# Minibinder substitutions against a putative pre-16S rRNA nuclease

The target is a putative pre-16S rRNA nuclease from a Gammaproteobacteria bacterium.

Target sequence: MNLKKILAIDFGVKRIGLAIGDSESSIATPFKTIKNNGYENCSIQIAQIVKEWRINLIVLGKPEIYSDQEVNKQIDNFGKTLKKNLNIDVIFYNEDYSSNSAQAELAMQMQAGRKKKVNKEEIDRIAATLILQSYFENEIFKRANKRTTSKD

Starting binder: GDITAAAVERFADAAAKNIGAVPEIVEELRELKRRSGVRSLATPPVRALVPIRGILLMQEGQKFQRAERAGEDTSEIKAQMRFLVRRIWDAL

Here is the predicted structure of the unmutated complex.
Amino acid sequence: MNLKKILAIDFGVKRIGLAIGDSESSIATPFKTIKNNGYENCSIQIAQIVKEWRINLIVLGKPEIYSDQEVNKQIDNFGKTLKKNLNIDVIFYNEDYSSNSAQAELAMQMQAGRKKKVNKEEIDRIAATLILQSYFENEIFKRANKRTTSKD
Amino acid sequence: GDITAAAVERFADAAAKNIGAVPEIVEELRELKRRSGVRSLATPPVRALVPIRGILLMQEGQKFQRAERAGEDTSEIKAQMRFLVRRIWDAL
């Protein structure tokens, strides 16, 4: 089985949320939030993470249906910067129907119901976690379907 | 109480509201809801997947409703929803 280590990115104009996981466990984990101080500076920080954690794939969230055109241009440009500067695959992954309220609720539930304020950076990491877990579930789903149609 | 039971109850109720027109999935959600009172033997990291997969199921439900209103094919969306119910079940 080919082990893949995956970094998922929730791109924001001010902040970038990160989640990490591997194809063996298929469990996404909140990782880090970094300041968005420009594509090249963010790419340098992500390159260090890629090297340290031996990341094989970046999954960059991008909404399609309910998207802000200007933000989507920034996501496209960030993806291009990552592809140019890193020697690993970078893919866009649909994140339509994401919800800040659902992400905040999940963050609170993961704290075992304890009542603390959930800051914006925690929400960013949870958003990246949902992107990565969605990616894992879809990959598992696709593999199950390919086995049933392998003679195509 | 139990985060797993509370999450399952919330997701079963929300999914029934959003996807109640898909009888097979409704029956699977009813079974999941009945089991929500049973103590889970899964490890803590696996139990955390219940609320995560529940949110993913609700997002697929929104895709289903949009596709149905637009008269688009929903067969793959329904298959993904059934798959996610099974993945929630597997975390219990």

All structures and changes in binding described here are computed predictions, not measurements.

## Binder helix 3

The first step, Q59K, leaves predicted affinity about the same. The binder's Q59 rests against target Y97, whereas lysine only grazes target E95 and D96. The added charge forms no salt bridge with these acids, which may be why it brings no gain. The starting sequence remains the working design.

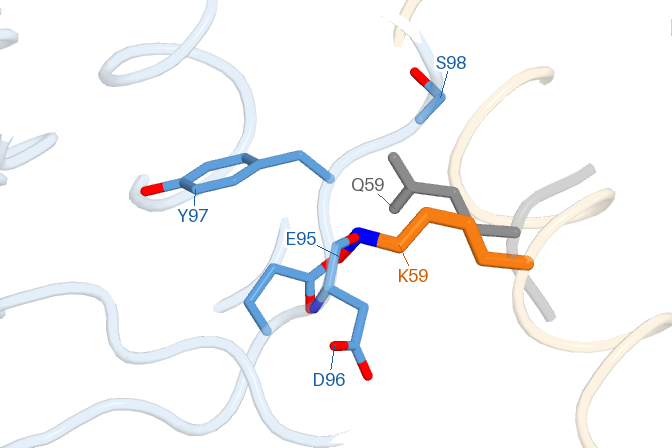
Q59K, with the old side chain in gray, the new one in orange, and target E95, D96, Y97 and S98 in blue. Throughout, dashed lines are the polar contacts of just the one model drawn; only those that persist from model to model count as bonds in the text.

With I52R, predicted affinity is again essentially unchanged. Isoleucine sits against target L106 and Q133, while arginine lies along target T129, L130 and Q133 and hydrogen bonds to Q133 and the backbone of A28. Nearby, binder L56 gains contact with target E137, and binder I55 loses target L130. The gains and losses seem to cancel, and the substitution is not kept.

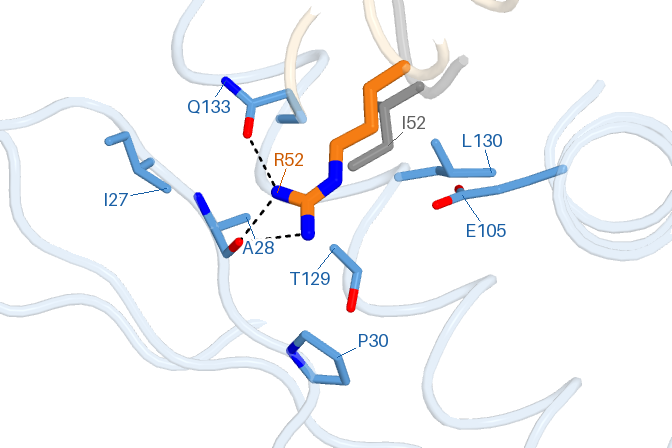
I52R among target A28, T129, L130 and Q133.

I52M, at the same position, is also predicted to make little difference to binding. Methionine retains target L106 and Q133 and adds T129 and L130. Binder A48 now meets target M110, but binder Q59 leaves target Y97. The site appears to accept several side chains with enough aliphatic bulk. The working design keeps I52.

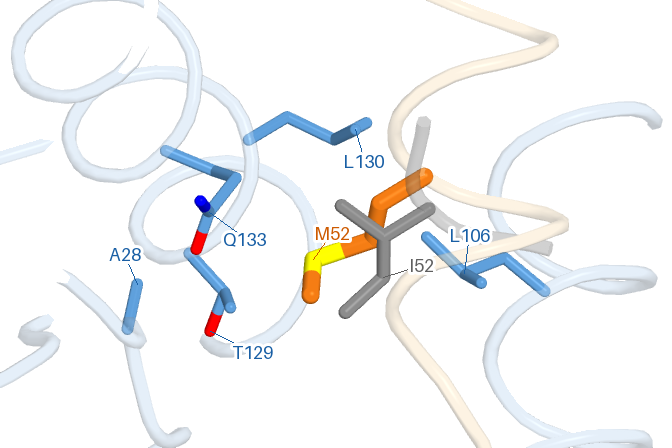
I52M beside target L106, T129, L130 and Q133.

## Helices 3 and 4 against the target's helices

R87K, in binder helix 4, makes predicted affinity fall sharply. Arginine lies against target E137 and forms a salt bridge with it, but with lysine the binder cannot be placed reliably. Since the charge is preserved, the longer reach and forked hydrogen-bonding group of arginine probably matter. R87 stays.

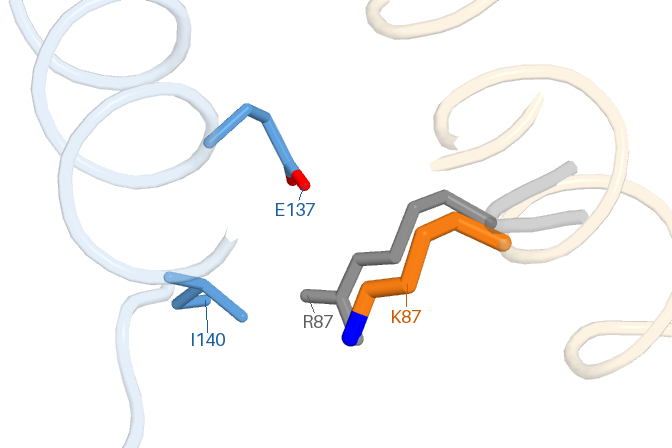
R87K next to target E137 and I140.

The next step is I55V in helix 3, and predicted affinity rises. Both side chains nestle against the hydrophobic target residues L106 and L130, so the contacts do not explain the gain. Valine, shorter by one carbon, may simply fit the space more comfortably. V55 enters the working design.

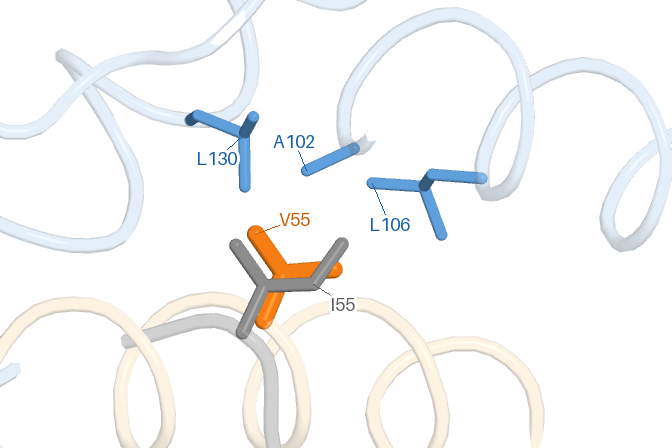
I55V facing target A102, L106 and L130.

Together, I52S and R66I in helix 3 are predicted to impair binding severely. In the working design, I52 contacts target L106, M110 and Q133, while R66 lies against target I65 and Y97 and hydrogen bonds to target Y66. The variant has no dependable bound model and is set aside. Serine offers little nonpolar surface and an isoleucine side chain cannot hydrogen bond, so either substitution could be responsible.

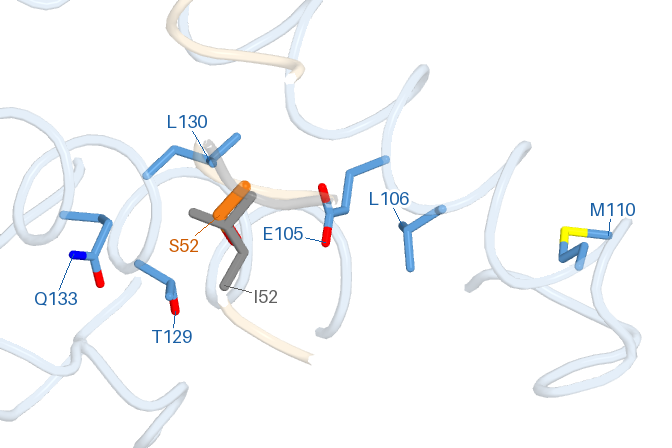
I52S, with target residues including L106, M110 and Q133.

Predicted affinity is far lower when A79G is paired with F83L in helix 4. Binder A79 touches target F141, and binder F83 covers target E137, I140 and F141. After the change, the binder's position is uncertain. Glycine removes a methyl group and tends to loosen helices, while leucine gives up an aromatic ring suited to this largely hydrophobic patch. Their effects cannot be separated, and neither is kept.

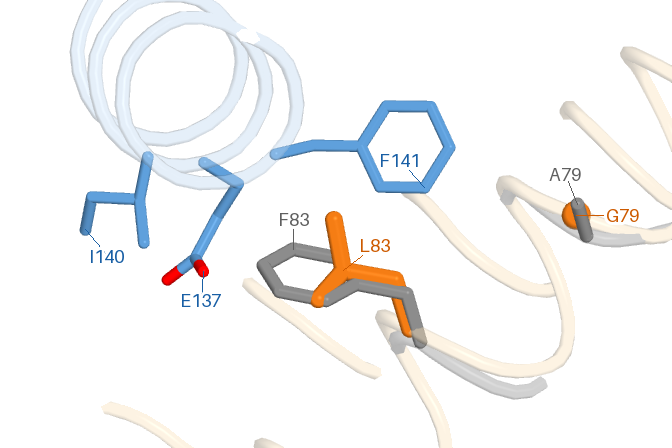
F83L and A79G near target E137, I140 and F141, with the variant laid onto the earlier design's pose.

The step combining R53L and Q62R in helix 3 lowers predicted affinity steeply. Before it, R53 forms a salt bridge with target E137 and Q62 leans on target Y97. The variant sits differently on the target, with L53 just brushing target Q109 and R62 hydrogen bonding to target T29. Losing the salt bridge may release the original arrangement, although Q62R could contribute. The pair is dropped.

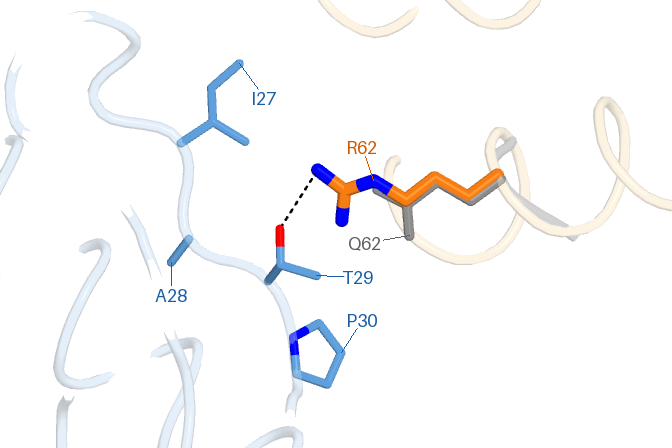
Q62R near target I27, A28, T29 and P30, with the old binder laid onto the new pose.

L56A, also in helix 3, is predicted to impair binding greatly. Leucine fills the space against target L130, Q133 and S134, and the alanine variant yields no convincing complex. A methyl group is probably too small to maintain packing against this target helix. L56 is retained.

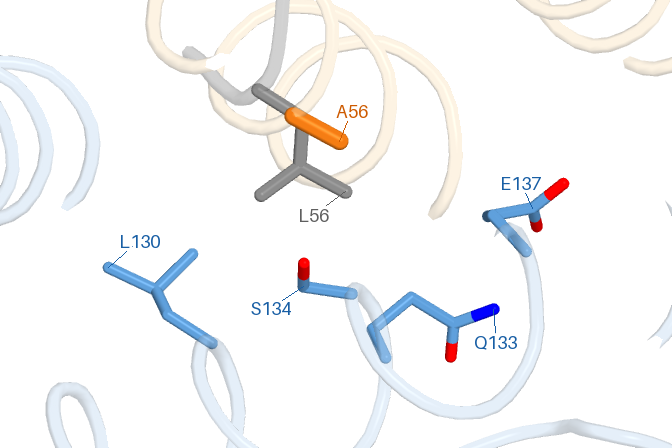
L56A opposite target L130, Q133, S134 and E137.

## Around target E105 and E137

With R10A in helix 1 and R53I in helix 3, predicted affinity falls a long way. The arginines form salt bridges with target E105 and E137, respectively. Neither nonpolar replacement can pair with an acid, and no reliable binding arrangement emerges. Both steps that remove R53 fare badly, which suggests that it matters, though neither tests it alone. The working design is unchanged.

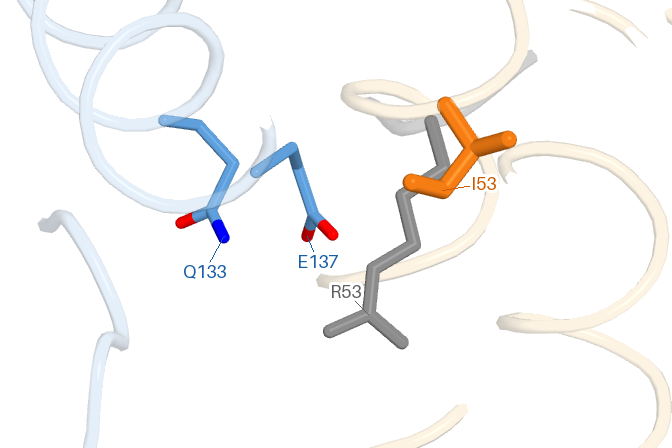
R53I beside target Q133 and E137, with the variant superimposed on the earlier design's pose.

## The loop between binder helices 1 and 2

I19P gives much higher predicted affinity. Neither isoleucine nor proline makes lasting contact with the target from this loop. Elsewhere, binder R10 loses its salt bridge to target E105, Q62 its packing against target Y97, and R66 its hydrogen bond to target Y66. The contacts therefore do not account for the gain. Proline restricts the backbone and might hold the loop in a shape that favors binding. P19 joins V55 in the working design.

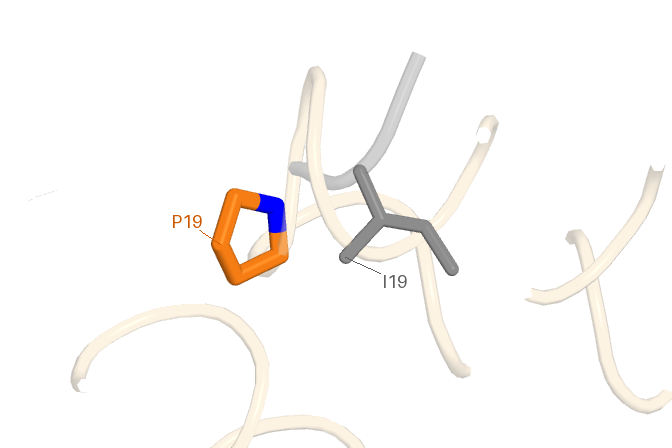
I19P, with the old binder laid onto the new pose and no target residue near enough to draw.

## The patches at target L106 and F141

Combining V55K in helix 3 with Q80V in helix 4 causes a large fall in predicted affinity. V55 now sits among target A102, L106 and L130, and Q80 lies against target F141. The variant cannot be positioned with confidence. Burying a lysine charge among nonpolar residues is a plausible cost, but shortening Q80 may also hurt. Neither substitution is carried forward.

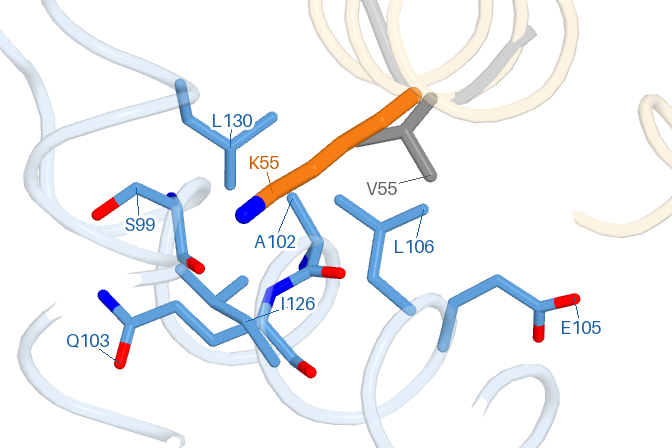
V55K amid target A102, L106 and L130, with the variant placed on the earlier design's pose.

For E76F in helix 4, predicted affinity is much lower. Glutamate makes only glancing contact with target F141 and N145, yet the phenylalanine variant has no trustworthy bound model. Such light contacts do not explain so large an effect. The acid may help the binder's own helix or charge balance, and it stays.

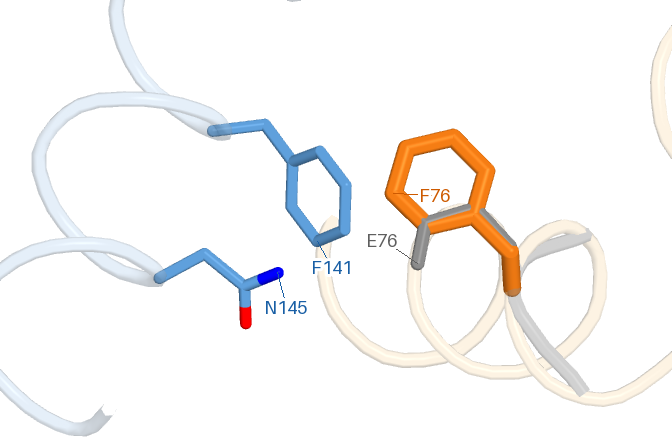
E76F near target F141 and N145, with the variant overlaid on the earlier design's pose.

E76R with R87K, both in helix 4, is predicted to impair binding heavily. R76 only skims target F141, while K87 lightly touches target E137 and I140 without the salt bridge that R87 makes to E137. Because R87K alone is so damaging in an earlier step, it may be enough to explain this result, leaving the effect of E76R unknown. Both are discarded.

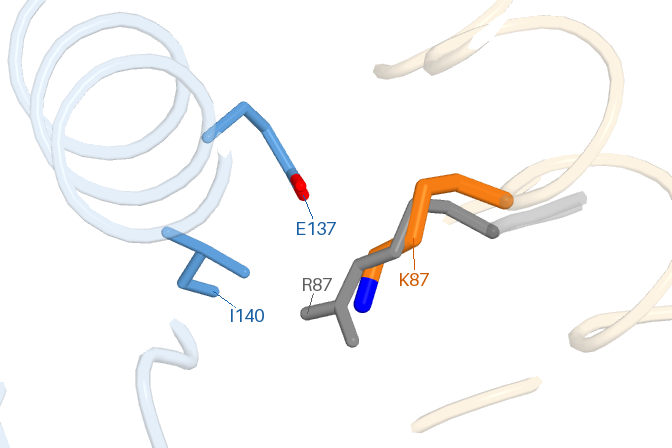
R87K alongside target E137 and I140.

## Target acids D96 and E105

Predicted affinity rises with P23R in helix 2 and E60K in helix 3. P23 hardly reaches target E105, whereas R23 forms a salt bridge with it. E60 has no persistent target contact, whereas K60 pairs with target D96. Each substitution sets a positive charge beside a target acid, which probably helps, though their separate contributions are unknown. Both are kept.

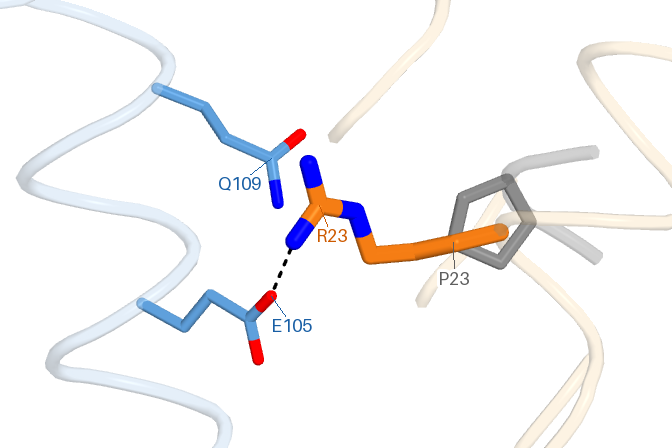
P23R next to target E105 and Q109.

## The whole interface

The best design overall carries I19P, P23R, I55V and E60K. Its predicted affinity is far higher than that of the starting binder, and its interface is modelled with confidence.

Final binder: GDITAAAVERFADAAAKNPGAVREIVEELRELKRRSGVRSLATPPVRALVPIRGVLLMQKGQKFQRAERAGEDTSEIKAQMRFLVRRIWDAL

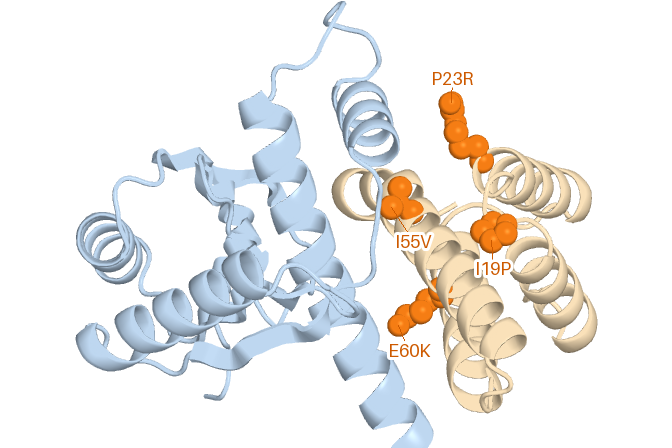
The final complex, with the target in pale blue, the binder in pale orange, and side chains that differ from the start as orange spheres.

The predictions favor an interface carried by binder helices 3 and 4, with nonpolar side chains at its center. Leucine suits position 56 against target Q133 and S134, and valine is preferred to isoleucine at 55 against target L106 and L130. Position 52 accepts isoleucine, methionine or arginine. Binder A79, Q80 and F83 cover target F141, although none is tested alone.

Around this center, the predictions favor positive charges facing the target's acids: arginines at 53 and 87 for E137, arginine at 23 for E105, and lysine at 60, alongside binder K63, for D96. Away from the contact surface, they favor proline at loop position 19.

The clearest substitutions to avoid are L56A, R87K and E76F. Paired steps also caution, less certainly, against serine at 52, lysine at 55, loss of R53, and smaller side chains over target F141.